How does an antibody grip a surface where acidic and basic side chains crowd around small nonpolar patches? It has to cover those patches while finding partners for any charges it takes out of water. The target here comes from a restriction endonuclease type IV Mrr domain-containing protein of unclassified Candidatus Bathyarchaeota, and the binder is an antibody Fv.

Target sequence: MTGEGLEERIARVAEKYGWEVKLRKKHGKRIQDLVLTRRGIVLVIQVKDLSSPASPRDVAQTRKDADEYVRYLLEEVLGVMIVPVLVSRGISEKAMRKARSYGVRHYTPEELEELLK

Starting Fv: VH: DVQLQESGPSLVKPSQTLSLTCSVTGDSIRLKNLSWIRKFPGNRLEYMGFVDFIGVAEYNPSLKSRISITRDTSKNQYYLDLNSVTTEDTATYYCANKNLTYWGQGTLVTVSA VL: DIVLTQSPATLSVTPGNSVSLSCRASQSISFALHWYQQKSHESPRLLIKYRSLSRSGIPSRFSGSGSGTDFTLSINSVETEDFGMYFCQQSYDDVKTFGGGTKLEIK

The predicted pose of the binder on its target:
Amino acid sequence: MTGEGLEERIARVAEKYGWEVKLRKKHGKRIQDLVLTRRGIVLVIQVKDLSSPASPRDVAQTRKDADEYVRYLLEEVLGVMIVPVLVSRGISEKAMRKARSYGVRHYTPEELEELLK
Amino acid sequence: DVQLQESGPSLVKPSQTLSLTCSVTGDSIRLKNLSWIRKFPGNRLEYMGFVDFIGVAEYNPSLKSRISITRDTSKNQYYLDLNSVTTEDTATYYCANKNLTYWGQGTLVTVSA
Amino acid sequence: DIVLTQSPATLSVTPGNSVSLSCRASQSISFALHWYQQKSHESPRLLIKYRSLSRSGIPSRFSGSGSGTDFTLSINSVETEDFGMYFCQQSYDDVKTFGGGTKLEIK
């Protein structure tokens, strides 16, 4: 589907495999986030523009978004796994090291689609 | 397979509270989210709200002063309470998952004196 | 509040012909538009998610398209079992809204 954005592609695959999809709107329009939930697994996903590699700043924002979501889940977190996810086709070596340090999982779109199955 | 079944009174008097139950079979609701939707005479659909797996609900602003959506995980049931009903609340009421991909059969509730 | 306007309200068609149903949103809802069919005495049945993703088991004659504010459900070679109500629904907001519906009826 050449006319669709990466967020839509992820939402469609998630729906196909039984994930509940929440679209998170952002002003500034470069990034539209998703929250995917299935059987106690919550993926808090930042999607990065296909034209540039993910940066350390993108990793930090992904961690921050996941932390904010955890606070929303307060007393009902037991038995729930929150996974911060950054999706992009490329990621710099510095950003990957920061991802490991921050507990952020990086996937290409294809890797994420396989994970969602 | 998960099945949803609405139940409750078919007739409610004006000013009373409409109370409905959605019973879930085939899986636990502990980590599930659920929506309530109604269909008026004349075929208009209205999304009423949802409750998520942590028990937090969000409601259609048009109903927010009168509506409560709750759950009891030990009974595997969801509940809809709509206070101070009028004849304009006459509708078929459905429960469905949050993404609206599967629905109960619906239950007709008539509000009349 | 996102308003979905469906047109036409009623569409009369001879079986075998093709039709298009319109849904227009009061603001951009990106790709977050879904289509349902409801026949008399039945619950709504999901046909299309995210403007064009067909649900498993839906006949290939149903297809969806559009973006932003303008969306279309197409039914190629309408069959007699297709008559009934069709609704669009948005999930751009967590509190969803539905269109007013299009009734598809035999000409």
């Amino acid at each position: 589907m050449t006319g669709e954005g990466l967020e839509e592609r992820i939402a469609r695959v998630a729906e196909k495999y039984g994930w509940e999809v929440k679209l998170r709107k952002k002003h500034g329009k470069r990034i539209q986030d998703l929250v995917l939930t299935r059987r106690g697994i919550v993926l808090v996903i930042q999607v990065k523009d296909l034209s540039s590699p993910a940066s350390p700043r993108d990793v930090a924002q992904t961690r921050k978004d996941a932390d904010e979501y955890v606070r929303y889940l307060l007393e009902e977190v037991l038995g729930v796994m929150i996974v911060p996810v950054l999706v992009s086709r490329g990621i710099s070596e510095k950003a990957m090291r920061k991802a490991r340090s921050y507990g952020v999982r990086h996937y290409t779109p294809e890797e994420l689609e396989e994970l969602l199955k | 397979d998960v099945q949803l079944q609405e139940s409750g009174p078919s007739l409610v008097k004006p000013s009373q509270t409409l109370s409905l139950t959605c019973s879930v079979t085939g899986d636990s609701i502990r980590l599930k989210n659920l929506s309530w939707i109604r269909k008026f005479p004349g075929n208009r659909l209205e999304y009423m709200g949802f409750v998520d797996f942590i028990g937090v609900a969000e409601y259609n602003p048009s109903l927010k002063s009168r509506i409560s959506i709750t759950r009891d995980t030990s009974k595997n049931q969801y509940y809809l309470d709509l206070n101070s009903v009028t004849t304009e609340d006459t509708a078929t009421y459905y429960c469905a998952n949050k993404n609206l991909t599967y629905w109960g059969q619906g239950t007709l509730v008539t509000v009349s004196a | 509040d996102i308003v979905l306007t469906q047109s036409p309200a009623t569409l009369s068609v001879t079986p075998g012909n093709s039709v298009s149903l319109s849904c227009r949103a009061s603001q951009s809802i990106s790709f977050a538009l879904h289509w349902y069919q409801q026949k008399s005495h039945e619950s709504p049945r999901l046909l299309i998610k995210y403007r064009s993703l067909s649900r498993s088991g839906i006949p290939s004659r149903f297809s969806g398209s559009g973006s932003g504010t303008d969306f279309t459900l197409s039914i190629n070679s309408v069959e007699t079992e297709d008559f009934g109500m069709y609704f669009c629904q948005q999930s751009y907001d967590d509190v969803k809204t539905f269109g007013g519906g299009t009734k598809l009826e035999i000409k």

All structures and binding effects here are computed, not measured, and may be mistaken. Numbering runs sequentially along each chain.

What does heavy-chain F53Y do alongside light-chain F31A/D93E? F53 rests on target L73, F31 covers target E7, E8, A11 and L23, and D93 pairs with target K25.

Predicted affinity decreases sharply, so the starting design remains the parent, the best design so far. The variant cannot be placed reliably, leaving the loss of F31's broad ring contact only a suspected cause.

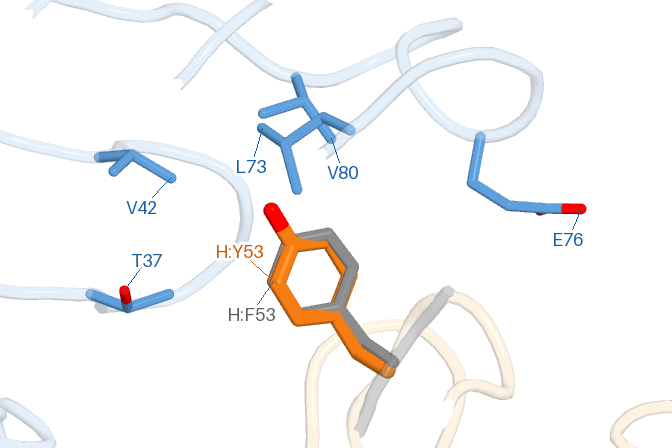
Heavy-chain F53Y is overlaid on the parent's pose near target L73 and V80, with the old side chain gray, the new orange and the target blue. Here and below, any dashes link polar atoms that lie close in one sampled model; the discussion ignores those that don't recur across predictions.

How does heavy-chain K98F fare in CDR-H3, where the lysine only grazes target E20?

It ranks higher and becomes the parent. F98 lies against target E20 and K22, while light-chain D94 switches its salt bridge from target K22 to R24. The ring probably suits the carbon stems of E20 and K22 better than another positive charge does.

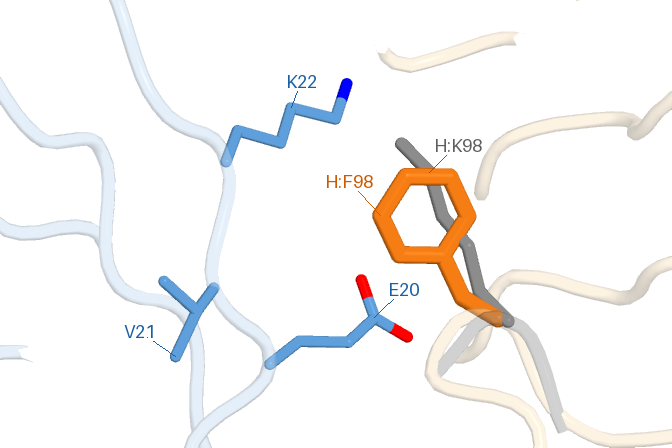
Heavy-chain K98F sits beside target E20, V21 and K22.

What about heavy-chain F53W/I54L/N99Q? In CDR-H2, F53 touches target L73 and I54 touches target Y72, L73 and V77. In CDR-H3, N99 skims target E15 and W19 through V21.

The variant comes out behind in the prediction and is dropped. W53 adds target V77 and V80, L54 trades target V77 for E76, and Q99 hydrogen-bonds to target E15. Heavy-chain N33 loses its backbone bond to target E20, so the added bulk may shift the fit.

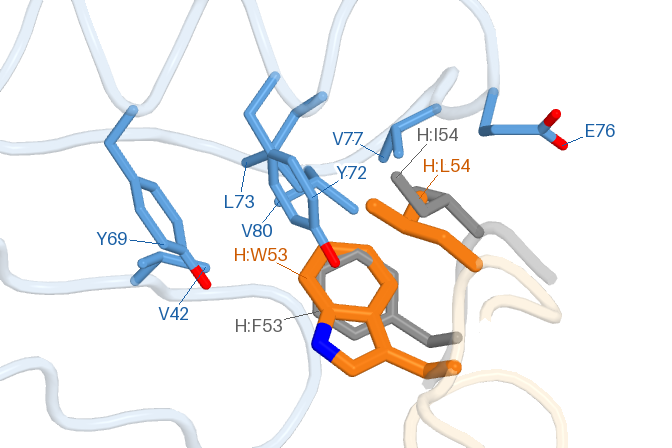
Heavy-chain F53W/I54L faces target Y72, L73, E76, V77 and V80.

What follows from heavy-chain L31Y/V56K? L31 in CDR-H1 touches target G40, while V56 in CDR-H2 has no lasting contact.

The pair is predicted to stabilize the complex and is kept. Y31 spreads over target R39, G40 and V80 and hydrogen-bonds to the G79 backbone. K56 lies against target Y72 and bonds to its backbone. Either may help by combining packing with a polar tip.

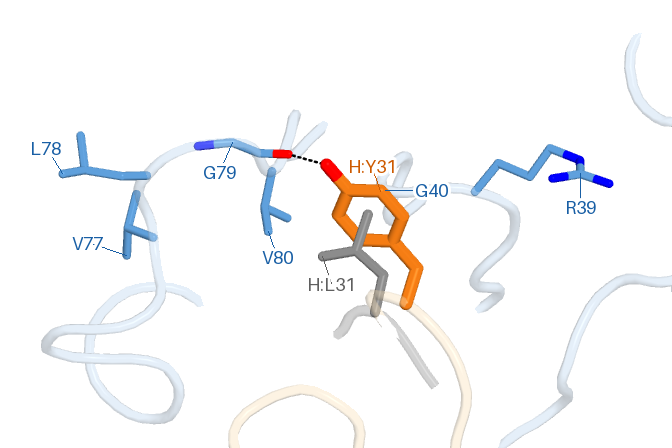
Heavy-chain L31Y appears with target R39, G40, G79 and V80.

Where does heavy-chain K32R/N33Q with light-chain L53E lead? In CDR-H1, K32 grazes target E20, which N33 holds through backbone and side-chain hydrogen bonds. L53 in CDR-L2 leans on target R12.

Predicted affinity increases, and all three mutations carry forward. Q33 keeps its hold and also bonds to target K22, E53 forms a salt bridge with target R12, and R32 stays peripheral. Glutamine's longer reach and the new charge pair are both plausible contributors.

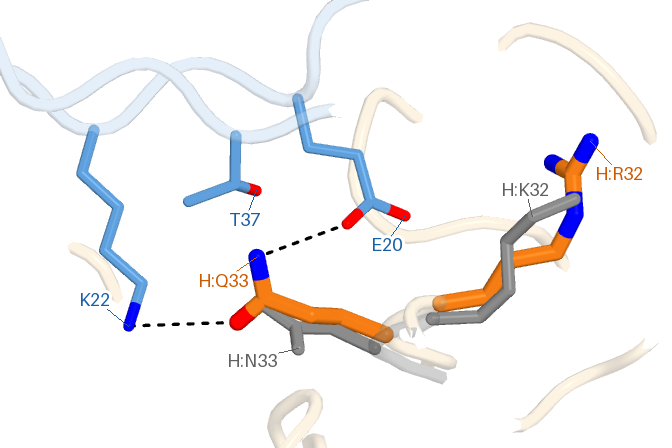
Heavy-chain K32R/N33Q is drawn with target E20, K22 and T37.

What happens with heavy-chain I54T and light-chain S52Q/R55M? I54 now contacts target L73 and E76. In CDR-L2, S52 hydrogen-bonds to target R12, and R55 has no steady partner.

This step ranks higher and supplies the next parent. T54 retains target E76, and M55 remains unengaged. Q52 reaches target M1 and the T2 backbone, while light-chain R51 bonds to the backbone of target T2 and G3. Gripping the target's N-terminus may outweigh the lost bonds to its R12, including the recent salt bridge.

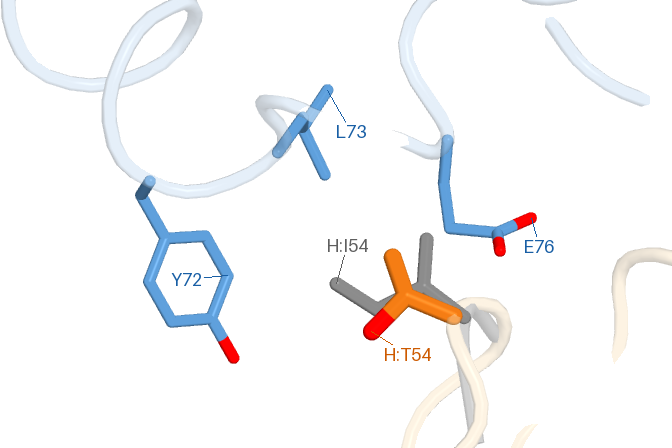
Heavy-chain I54T lies near target Y72, L73 and E76.

How does heavy-chain Q33N combine with light-chain R51K/D94M? Q33 links target E20 and K22, R51 holds target T2, G3 and E8, and D94 touches target K22 and pairs with R24.

The combination falls far behind in the prediction and is discarded. N33 no longer bonds to target K22, K51 retains only target E8, and M94 cannot form a salt bridge. These polar losses probably matter, though their shares cannot be separated.

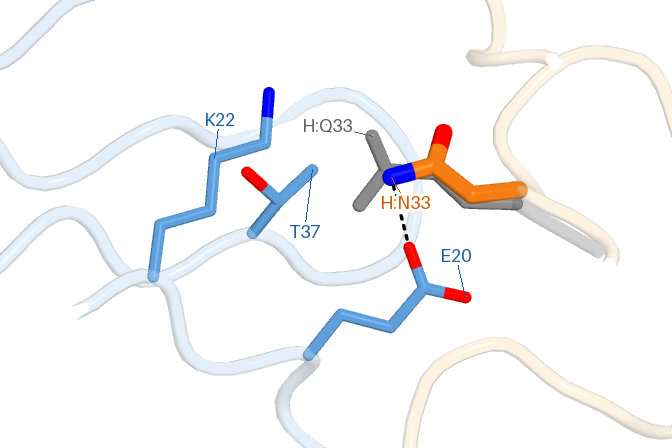
Heavy-chain Q33N is shown beside target E20, K22 and T37.

What does heavy-chain F53S do alone, given that the ring covers target T37, V42, L73 and V80?

Predicted affinity hardly changes, and the parent stays. S53 makes no steady contact, but heavy-chain T54 picks up target L73. Either the neighbor compensates or the ring contributes less than its contacts suggest.

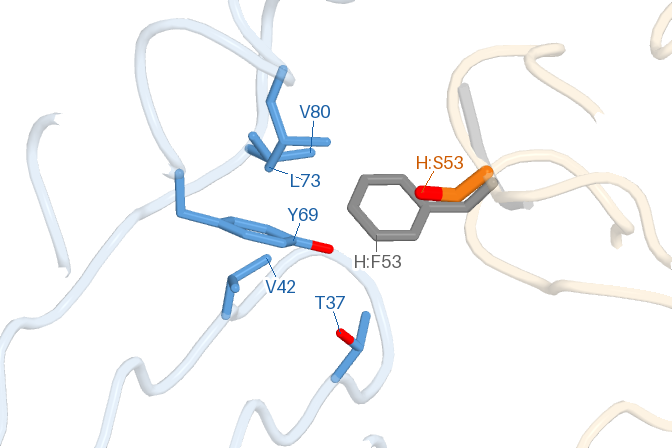
Heavy-chain F53S faces target T37, V42, L73 and V80.

And light-chain D93S, which replaces the CDR-L3 aspartate paired with target K25?

It ranks about level with the parent and is not adopted. The salt bridge disappears, as does the backbone bond from light-chain Y92 to target K25. Water may satisfy that lysine nearly as well.

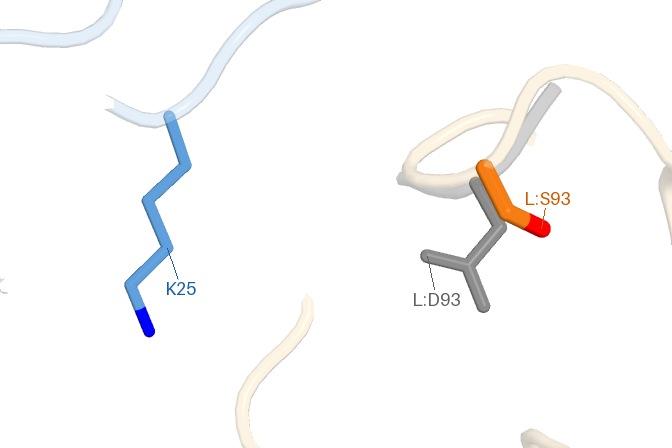
Light-chain D93S appears beside target K25.

What if heavy-chain F53S/A57T joins light-chain D93E? F53 covers the target patch around L73, A57 lacks a stable contact, and D93 pairs with target K25.

The ranking is essentially unchanged, so the parent stands. S53 skims the patch, T57 stays unengaged and E93 preserves the salt bridge, suggesting that these positions are fairly tolerant.

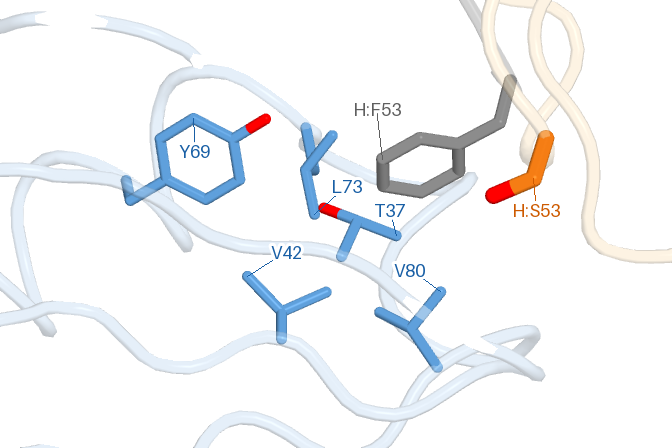
Heavy-chain F53S is drawn near target T37, V42, L73 and V80.

What comes of light-chain S54L/D93E/K96R? Of the original residues, only D93 has a steady partner, target K25.

The prediction is roughly a tie, and the parent is retained. L54 finds no partner, while E93 and R96 merely brush target K25 and V21, respectively. Again, that salt bridge seems dispensable.

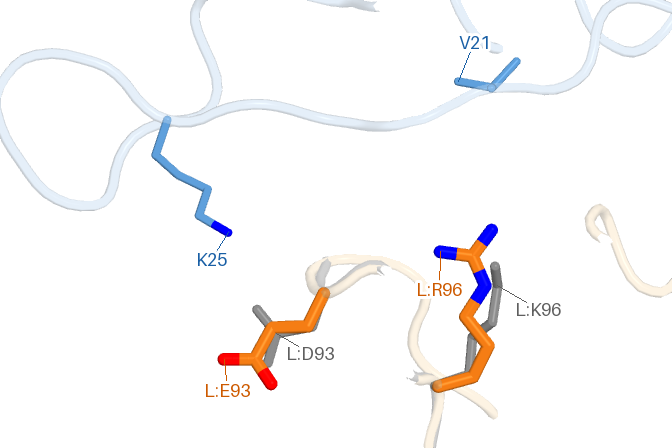
Light-chain D93E/K96R is shown with target V21 and K25.

How does heavy-chain F53S fare with light-chain Y92Q? F53 covers the target's L73 patch, while Y92 lies against target K25, K29 and I31, hydrogen-bonding to the first two.

Predicted affinity stays about the same, and neither mutation is kept. S53 loses the patch, and Q92 retains only packing against target K25. The contacts do not explain why losing both rings costs so little.

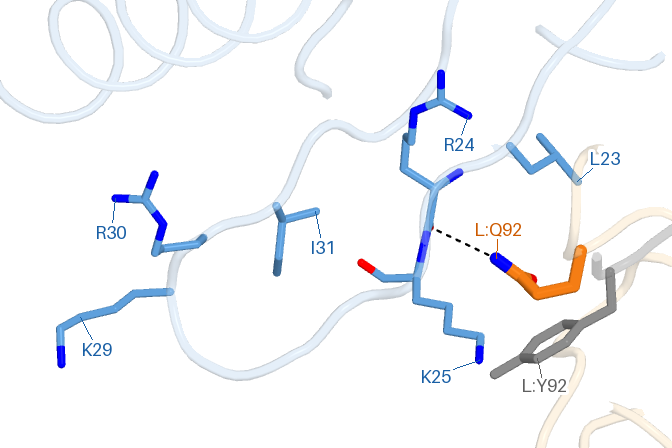
Light-chain Y92Q sits near target K25, K29 and I31.

What is the effect of heavy-chain D52G/T54D with light-chain S91N? D52 hydrogen-bonds to target Y72, T54 touches target E76, and S91 grazes target L23.

This set is predicted to destabilize the complex and is dropped. G52 and heavy-chain K56 lose their bonds to target Y72, D54 settles on target L73, and N91 makes only glancing contact. Glycine may loosen CDR-H2, or target E76 may repel the new aspartate.

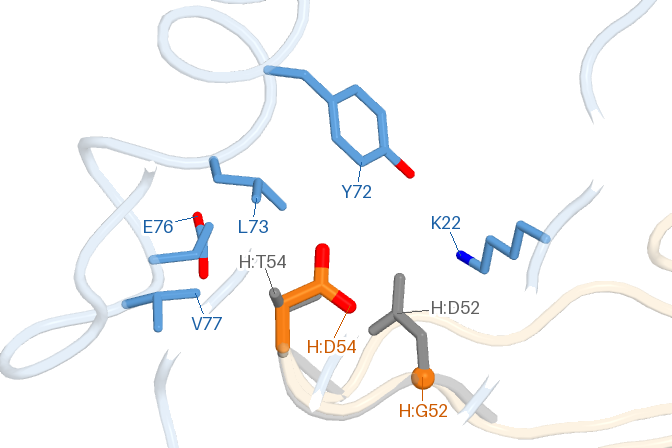
Heavy-chain D52G/T54D appears with target Y72, L73 and E76.

What about light-chain S30T/A32G in CDR-L1? S30 rests on target I31, and A32 brushes target L23 and I31.

The pair ranks lower, leaving the parent in place. Both positions lose target I31, as does light-chain F31 between them. A branched threonine or a flexible glycine could alter the loop's shape.

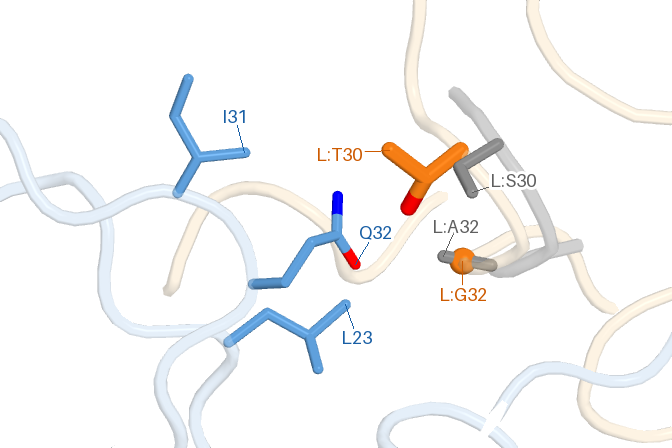
Light-chain S30T/A32G is drawn with target L23, I31 and Q32.

What does heavy-chain Q33N do with light-chain Y50N/E53L? Q33 links target E20 and K22, Y50 covers A11, R12 and E15 on the target's helix, and E53 touches target M1 and R12.

Predicted affinity decreases steeply, and the variant is set aside. N33 loses target K22, N50 keeps only a hydrogen bond to target E15, and L53 preserves the existing contacts. The shorter amide and the missing ring are the likeliest causes.

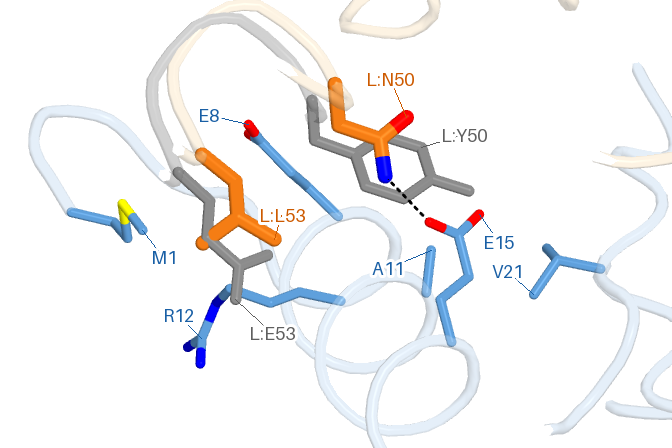
Light-chain Y50N/E53L faces target M1, A11, R12 and E15.

The best design overall comes from the sixth step and carries heavy-chain L31Y/K32R/N33Q/I54T/V56K/K98F and light-chain S52Q/L53E/R55M. It ranks far higher than the start, and its interface is predicted with confidence.

Final Fv: VH: DVQLQESGPSLVKPSQTLSLTCSVTGDSIRYRQLSWIRKFPGNRLEYMGFVDFTGKAEYNPSLKSRISITRDTSKNQYYLDLNSVTTEDTATYYCANFNLTYWGQGTLVTVSA VL: DIVLTQSPATLSVTPGNSVSLSCRASQSISFALHWYQQKSHESPRLLIKYRQESMSGIPSRFSGSGSGTDFTLSINSVETEDFGMYFCQQSYDDVKTFGGGTKLEIK

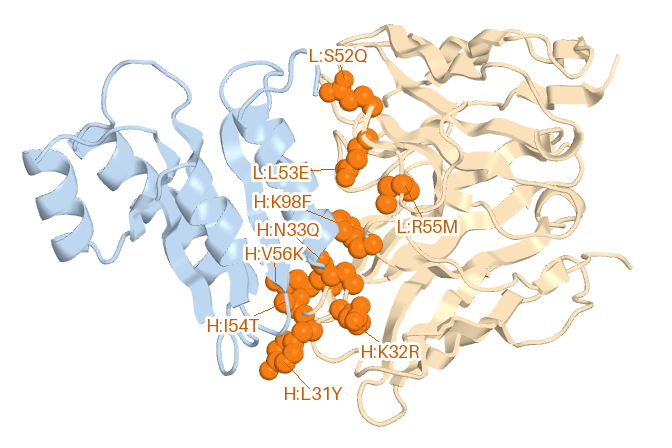
The final complex shows the target in pale blue, the binder in pale orange and the mutated side chains as orange spheres.

Against this target, the predictions favor phenylalanine over lysine at heavy-chain 98, the only gain traced to a single mutation. Grouped mutations point to side chains that both pack and hydrogen-bond: heavy-chain Y31 on the target's loops, Q33 spanning target E20 and K22, and K56 on target Y72, supported by heavy-chain D52. On the light chain, they point to an aromatic Y50 on the target's helix and to long, polar R51 and Q52 at its N-terminus.

Heavy-chain 53 and light-chain 92 and 93 appear more forgiving. The predictions discourage combinations that shorten heavy-chain Q33, remove the rings of light-chain F31 or Y50, weaken the polar contacts of light-chain R51 and D94, enlarge heavy-chain F53, or put glycine at heavy-chain 52 or light-chain 32.